# Designing a nanobody against Cmr5

The target, CRISPR type III-B/RAMP module-associated protein Cmr5: MSKLAELFENEAIKDFGKALRRALRIGEDYSSLVELEYVESKEQFVEAIKRFLRRYETLAKKGYKGKPLTRPKETSLVELMRLVDEYGVKLVRSALISYTLVKGGEENE

The starting nanobody, numbered sequentially rather than by an antibody scheme: QVQLVESVGGLVQPGDSLRLSCAASGPDFDLYSFAWFRQVPGKEREFVSHIFVSGRIKYADSVEGRFTISRDSAKRTVYLQMNTLAPEDTAAYYCAAREDLWSEDFSPSGYSSWGQGTLVTVSS

Predicted structure:
């Protein structure tokens, strides 16, 4: 059982990964992924997430096909920070980026 | 679980500026949103301003354009810059915190942590 496989099953990774994917595909938010790729510290990771949340708030209210987008939960943000402490920033950012870019569960989710 | 301590306030003249700071201690400063409230004796606490985790900001109508809230993660401090002060701004000012990303409800009951308050007096 790999650490990356554990992260992909984590609900906070899924919650933020799905939000990042919606932002990318619906809002063309490439900036959030570029910022995450370059984070090297917990502080940089948190600042990248804050900037993403700011952009996502506007996109989520604007919505898609008449419906607002689901917003990530506070409990997921708390869990992300715990994961950074446990696994390190590089592995967590890689899990988020990979989840965002991997096409998964379109018919099953 | 975050502990909040406001700076010393002051006595100022109408038209003056004053900056309050709120030192936050405890874990996870970046997971909190913060607000300033104020209270005149005999009245309920009044919402002044809120800064979200994302950096988005909300002001009460009575202070918008005159007051500025900000946060500094490196110093774990929240600020309230108060410009063009008037006698009606005289109050005890409190900083407050909550763990919430999105709520637009700024009732005092929604905040879990509070500072002790600091008095700002604008002479009449």
């Amino acid at each position: 059982m790999s650490k990356l496989a554990e992260l992909f099953e984590n609900e906070a990774i899924k919650d933020f990964g799905k939000a990042l994917r919606r932002a990318l595909r619906i809002g063309e938010d490439y900036s959030s992924l570029v910022e995450l790729e370059y984070v090297e510290s917990k502080e940089q990771f948190v600042e990248a997430i804050k900037r993403f949340l700011r952009r996502y708030e506007t996109l989520a209210k604007k919505g898609y096909k008449g419906k607002p987008l689901t917003r990530p939960k506070e409990t997921s943000l708390v869990e992300l920070m715990r994961l950074v402490d446990e696994y390190g920033v590089k592995l967590v950012r890689s899990a988020l980026i990979s989840y965002t870019l991997v096409k998964g569960g379109e018919e099953n989710e | 679980q975050v502990q909040l301590v406001e700076s010393v306030g002051g006595l100022v003249q109408p038209g003056d500026s004053l900056r309050l700071s709120c030192a936050a201690s405890g874990p996870d400063f970046d997971l909190y949103s913060f607000a300033w409230f104020r209270q005149v004796p005999g009245k309920e606490r009044e919402f002044v301003s809120h800064i979200f985790v994302s950096g988005r900001i909300k002001y009460a109508d009575s202070v918008e354009g005159r007051f500025t809230i900000s946060r500094d993660s490196a110093k774990r401090t929240v600020y309230l810059q108060m410009n063009t002060l008037a006698p009606e701004d005289t109050a005890a000012y409190y900083c407050a915190a909550r763990e919430d990303l999105w709520s637009e409800d700024f009732s005092p009951s929604g905040y879990s942590s509070w500072g002790q308050g600091t008095l700002v007096t604008v002479s009449s």

None of these binders has been made or tested, so all structures and binding effects are predictions.

## 1. L31->V and S54->I

In what direction, if any, would L31->V and S54->I move binding? Upward, the prediction says, so this candidate becomes the incumbent, the design that later replacements build on.

In the binder's CDR1, V31 keeps leucine's contacts with target L77 and V78 and adds M81. In CDR2, I54 lies against target L53 and R54 as serine did, and gains a backbone hydrogen bond to R54. Binder D28 also forms a salt bridge with target K42. Better hydrophobic fit is plausible, but this pair cannot apportion the credit.

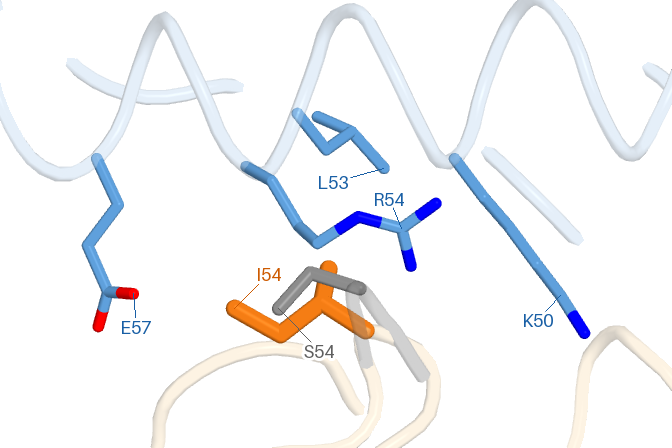
S54->I beside target K50, L53, R54 and E57, with the old side chain gray, the new one orange and the target's residues blue. These views use one predicted model apiece and draw its polar contacts as dashes; only those that persist from model to model count as bonds in the text.

## 2. L101->V and G110->P

Would L101->V and G110->P in CDR3 hurt how the binder sticks? Yes, they are predicted to hurt, and the incumbent stays.

V101 retains the backbone hydrogen bond to target E74 and the contact with L77, but no longer reaches L53. Binder position 110 has no lasting target contact before or after, though proline could constrain the loop. Either replacement may be responsible.

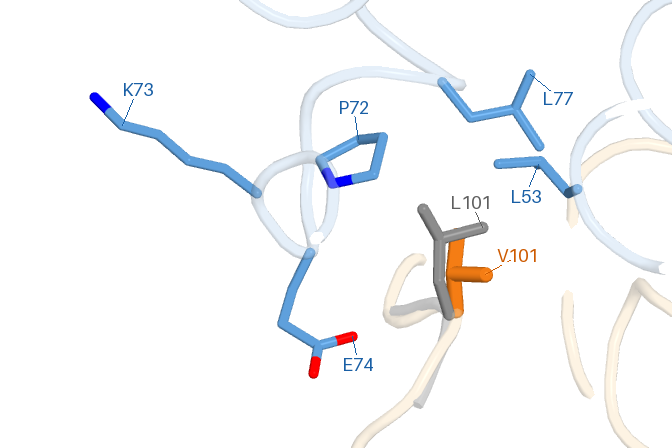
L101->V with target L53, P72, K73, E74 and L77.

## 3. V53->Y and W102->F

Do V53->Y and W102->F improve complementarity at the interface? No, predicted binding worsens sharply, and the candidate cannot be placed reliably.

In the incumbent, V53 rests against target K50, while W102 spans target L53, E57, R71 and E74 and hydrogen-bonds to the P72 backbone. Phenylalanine lacks tryptophan's ring NH, and tyrosine may crowd valine's place. Both explanations remain guesses.

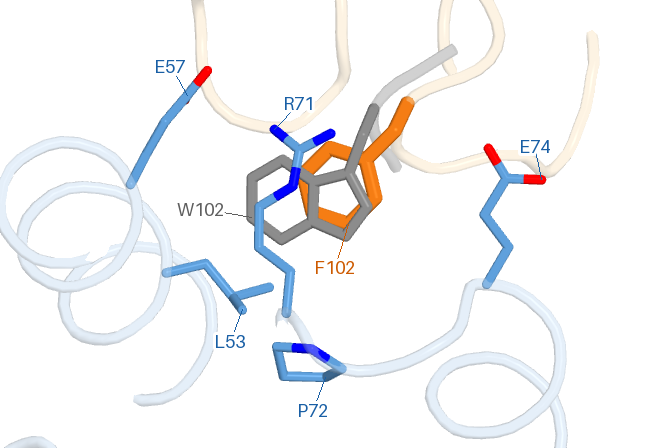
W102->F with target L53, E57, R71, P72 and E74.

## 4. S103->R

Could you say whether S103->R is a favourable change? It is predicted to be about neutral, so serine stays.

Both residues make a backbone hydrogen bond to target E74, which may explain why the side chain matters little. Arginine gains no salt bridge despite that nearby acid.

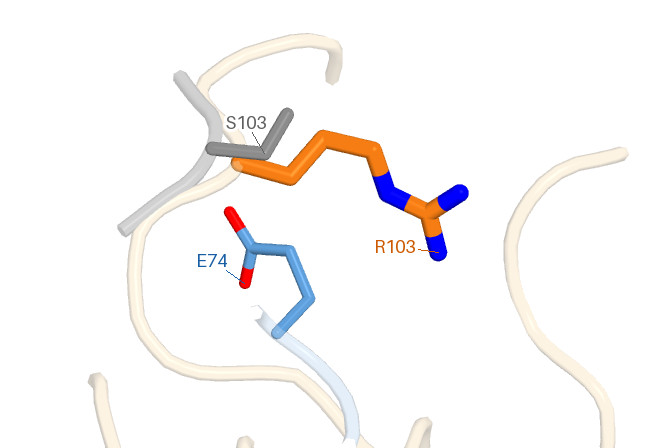
S103->R with target E74.

## 5. D100->Y and L101->N

If the candidate with D100->Y and L101->N were made, would it lose grip? Yes, its predicted grip loosens greatly.

Y100 still touches target E74 and removes aspartate's like-charge pairing with it. N101, however, only grazes E74, giving up leucine's backbone hydrogen bond there and its packing against target L53 and L77. A polar amide probably suits those leucines poorly, though tyrosine may share the blame.

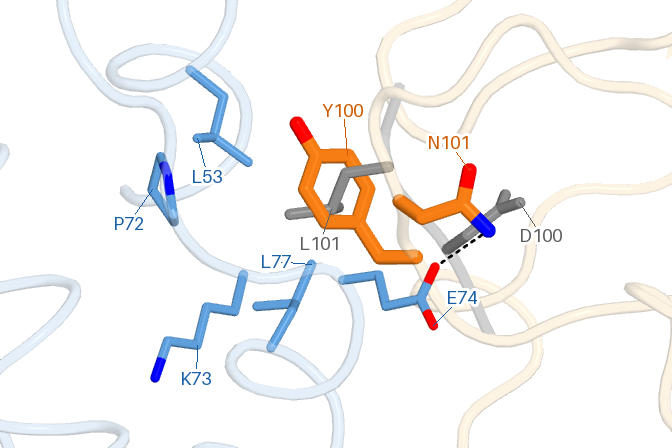
D100->Y and L101->N with target L53, P72, K73, E74 and L77.

## 6. D100->F and W102->T

True or false: the candidate with D100->F and W102->T would outperform the incumbent? False, it is predicted to bind far less well, with no dependable binding position.

Threonine is too small to cover tryptophan's footprint from target L53 to E74, and phenylalanine adds bulk where aspartate met E74. Their separate costs are unknown.

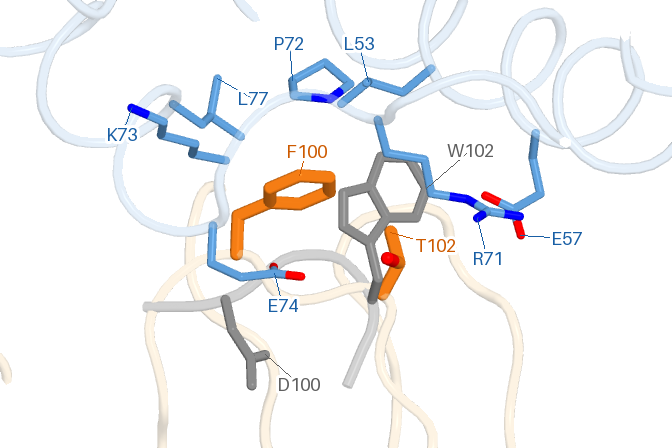
D100->F and W102->T with target L53, E57, R71, P72, K73, E74 and L77.

## 7. D30->G and R56->L

Which way, if any, would D30->G and R56->L move binding? Steeply downward in the prediction, which leaves the complex's arrangement uncertain.

Binder D30 touches target V46 and forms a salt bridge with K50, neither of which a glycine side chain could supply. Binder R56 sits near the similarly charged target K61, but any relief from removing that charge fails to rescue the pair.

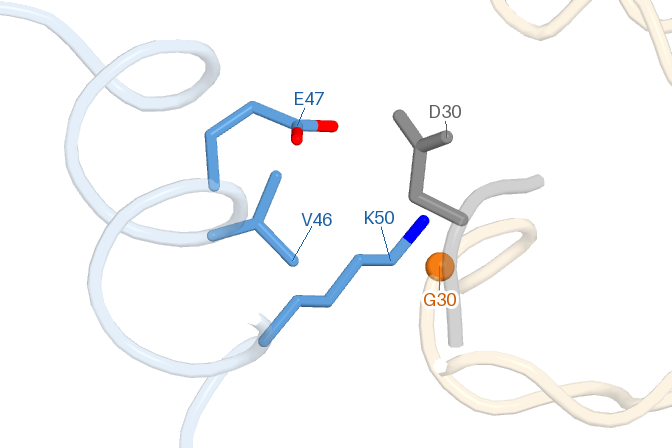
D30->G, laid onto the incumbent's pose, with target V46, E47 and K50.

## 8. L101->R and S103->D

Would L101->R and S103->D hurt the binder's hold? Yes, they are predicted to hurt badly, and no trustworthy arrangement emerges.

Arginine brings charge to a position that packs against target L53 and L77. Aspartate puts an acid where the binder's backbone bonds to target E74, itself an acid. Either mismatch could be costly.

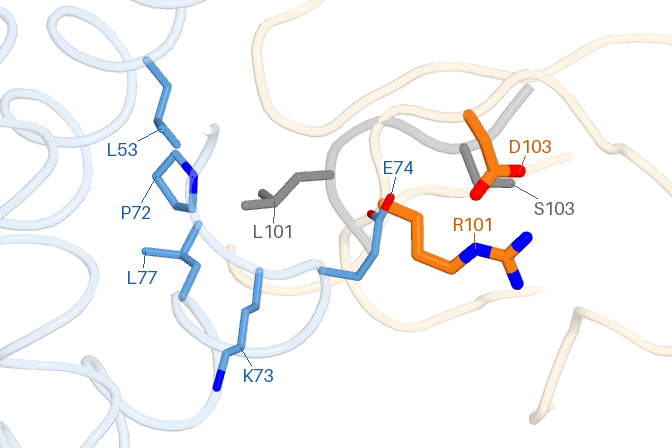
L101->R and S103->D, laid onto the incumbent's pose, with target L53, P72, K73, E74 and L77.

## 9. V31->F

Does V31->F improve the fit to the target? No, predicted binding becomes much worse, and the binder's placement is uncertain.

Valine nestles against target L77, V78 and M81. Since leucine was also accommodated here, the patch seems to accept aliphatic side chains but lack room for a rigid aromatic ring.

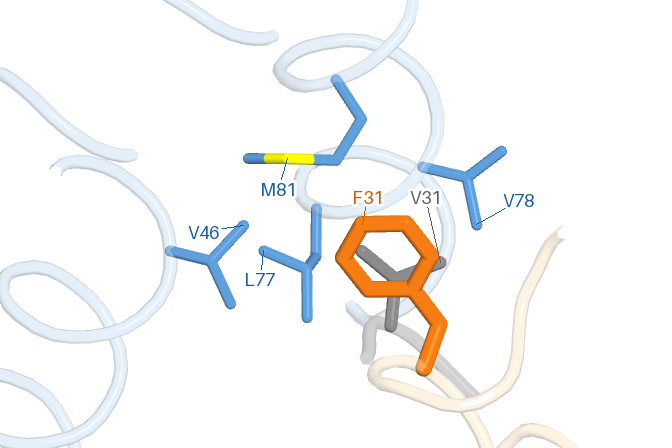
V31->F with target V46, L77, V78 and M81.

## 10. W102->Y

May I ask whether W102->Y favours binding? No, it is predicted to be unfavourable.

Tyrosine preserves the contacts with target R71 and E74 and the hydrogen bond to the P72 backbone. It loses L53, E57 and the backbone hydrogen bond to E74. This lone replacement suggests that tryptophan's broad double ring matters, consistent with the earlier losses involving phenylalanine and threonine.

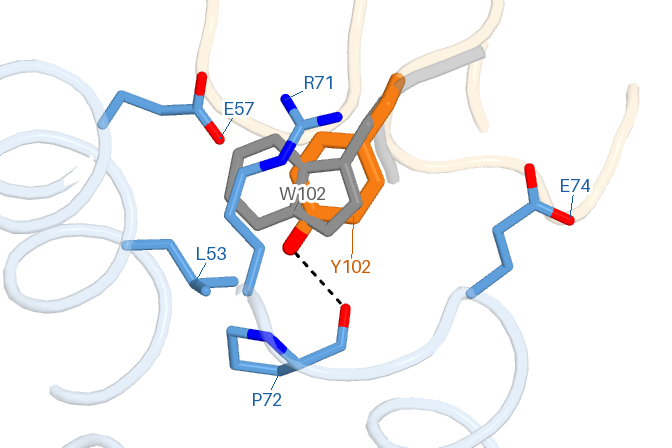
W102->Y with target L53, E57, R71, P72 and E74.

## 11. D28->S

Would a D28->S candidate lose grip on the target? No, its predicted grip stays about the same, and the incumbent keeps D28.

Aspartate forms a salt bridge with target K42 but also lies near the acidic D85. Serine hardly reaches K42. Losing an attraction and a repulsion together may roughly cancel out.

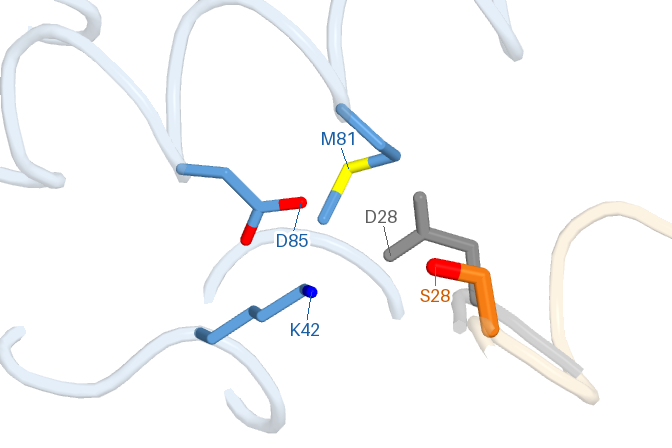
D28->S with target K42, M81 and D85.

## 12. V53->D and R56->L

True or false: V53->D with R56->L would beat the incumbent? False, predicted binding falls far short, and the candidate finds no convincing seat.

Binder V53 packs against target K50, so an acid might seem suitable, but lysine also offers a hydrocarbon stem that suits valine. R56->L again removes a charge near target K61. It has now appeared in two poor candidates, though never alone.

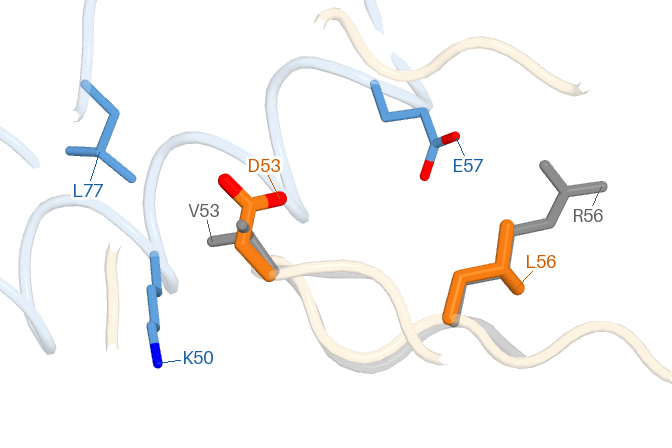
V53->D and R56->L, laid onto the incumbent's pose, with target K50, E57 and L77.

## 13. F52->N and E99->Q

In what direction, if any, would F52->N and E99->Q shift binding? Upward, as modelled, and both enter the new incumbent.

Binder position 52, in CDR2, makes no persistent target contact either way. In CDR3, Q99 lies against target V78 as glutamate did, keeping a similar shape without the charge. Binder I54 adds contact with target K50, while binder L101 loses target L53. Neutrality beside a hydrophobic residue may help, but the contacts identify neither replacement as the cause.

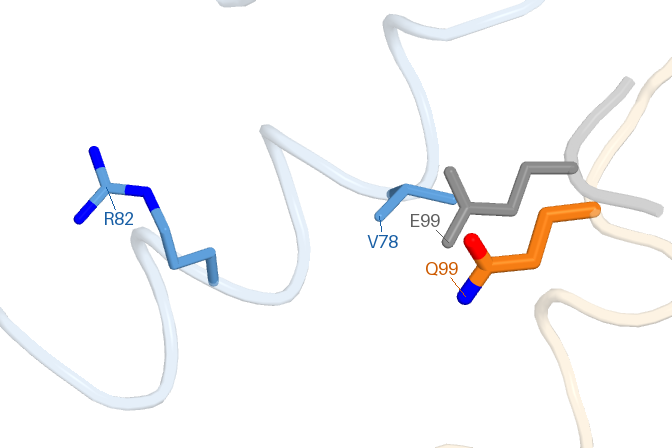
E99->Q with target V78 and R82.

## 14. Q99->L

Would Q99->L hurt how this binder sticks? Yes, it is predicted to hurt a great deal.

Leucine still meets target V78, seemingly a natural partner. Yet binder L101 loses both its backbone hydrogen bond to target E74 and its contact with L77. The cost may come from a shift in CDR3.

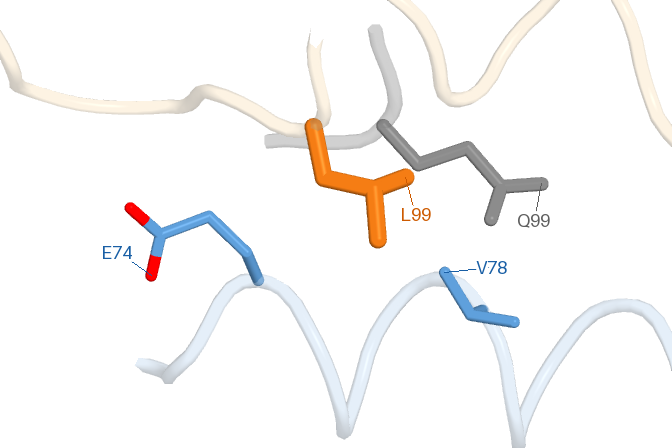
Q99->L with target E74 and V78.

## 15. Q99->Y

Does Q99->Y make the two surfaces more complementary? No, computed binding worsens markedly.

Tyrosine also touches target V78, but binder V31 loses that contact, and binder L101 again loses its bond to target E74. Glutamine's slender, flexible side chain may disturb its neighbours less than leucine or tyrosine does.

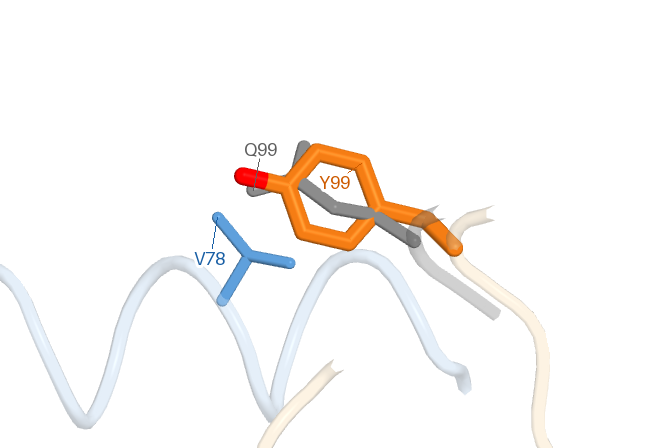
Q99->Y with target V78.

## 16. I54->K and W102->D

Could you say whether I54->K with W102->D is favourable? No, the pair is predicted to be strongly unfavourable, with no credible binding position.

Lysine brings positive charge to where isoleucine packs against target K50 and R54. Aspartate replaces the broad ring with a small acid near target E57 and E74. Both could introduce repulsion while sacrificing packing.

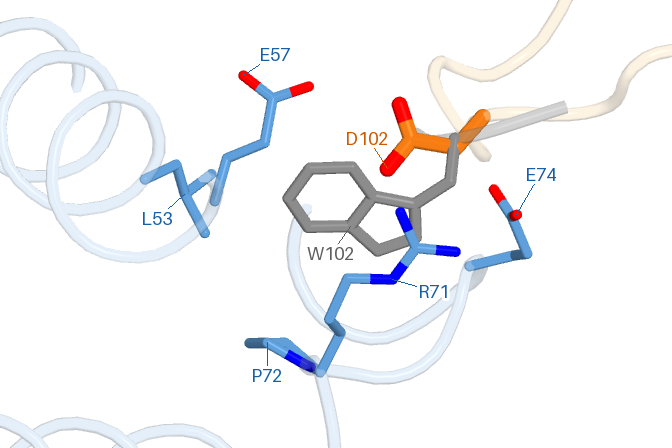
W102->D, laid onto the incumbent's pose, with target L53, E57, R71, P72 and E74.

## 17. I54->S

If I54->S restored the starting residue, would the binder lose grip? Yes, its predicted grip loosens considerably.

Serine still touches target L53 and R54 but loses K50 and the backbone hydrogen bond to R54. Binder V31, Q99 and L101 lose contacts too. This reversal isolates isoleucine's value in the incumbent, probably as a hydrophobic cover for target L53 and the stems of K50 and R54.

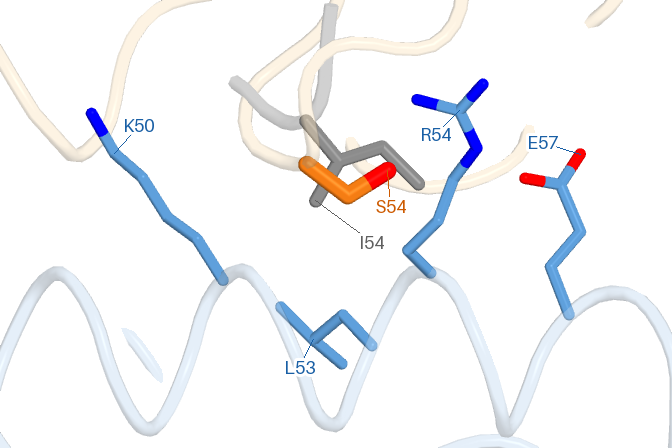
I54->S with target K50, L53, R54 and E57.

## 18. D30->Y and Q99->V

True or false: D30->Y with Q99->V would outperform the incumbent? False, it is expected to underperform by a wide margin, and its placement is unreliable.

Tyrosine cannot reproduce aspartate's salt bridge to target K50. Valine puts a branched hydrophobic group beside target V78, where leucine already fared poorly. Either could account for the loss.

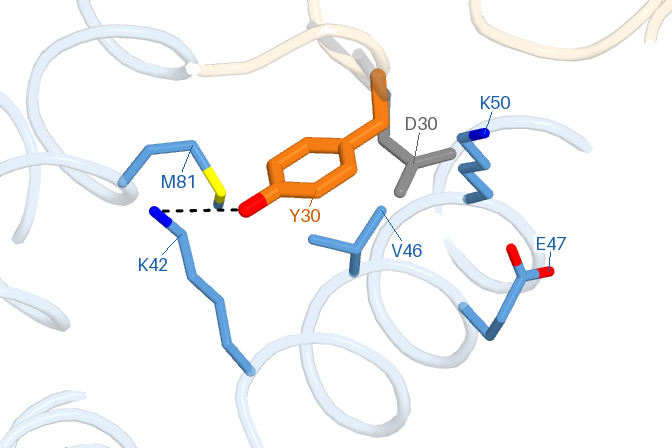
D30->Y with target K42, V46, E47, K50 and M81.

## 19. D100->S

Where, if anywhere, would D100->S move binding? Upward, according to the prediction, making this candidate the incumbent.

Aspartate sat close to the negative charge of target E74, whereas serine scarcely contacts it. With no new contacts appearing, relief of repulsion is the likely explanation. Tyrosine and phenylalanine also removed this charge, but they were bulky and came paired with replacements at binder L101 or W102.

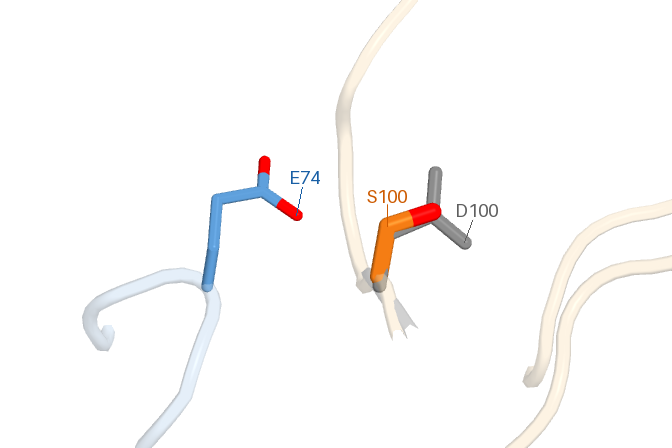
D100->S with target E74.

## What this target wants from a binder

The best design carries L31->V, F52->N, S54->I, E99->Q and D100->S. It has a confidently modelled interface and is predicted to bind far better than the starting nanobody.

Its sequence: QVQLVESVGGLVQPGDSLRLSCAASGPDFDVYSFAWFRQVPGKEREFVSHINVIGRIKYADSVEGRFTISRDSAKRTVYLQMNTLAPEDTAAYYCAARQSLWSEDFSPSGYSSWGQGTLVTVSS

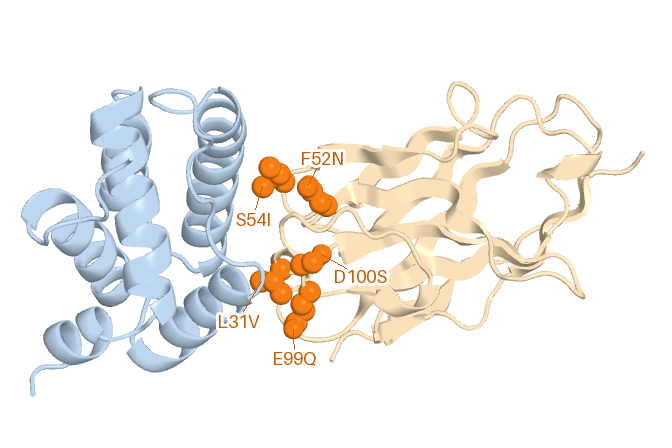
The final complex, with the target pale blue, the binder pale orange and side chains that differ from the start as orange spheres.

The predictions favour compact hydrophobic side chains against the target's helices: binder V31 on target L77, V78 and M81, and binder I54 on target K50, L53 and R54. In CDR3 they favour W102 for its broad coverage and its bond to the target's P72 backbone, Q99 against target V78, and a small, neutral S100 near target E74.

Binder L101 on target L77, D30 and V53 at target K50, and R56, which forms a salt bridge with target E57 in the final model, also look worth keeping, though they were only replaced in pairs. Binder positions 28 and 103 each tolerate a lone replacement, and N52's own contribution is unresolved.

On the binder, the predictions argue against phenylalanine at 31, serine at 54, leucine or tyrosine at 99, an acid at 100, and anything smaller than tryptophan at 102.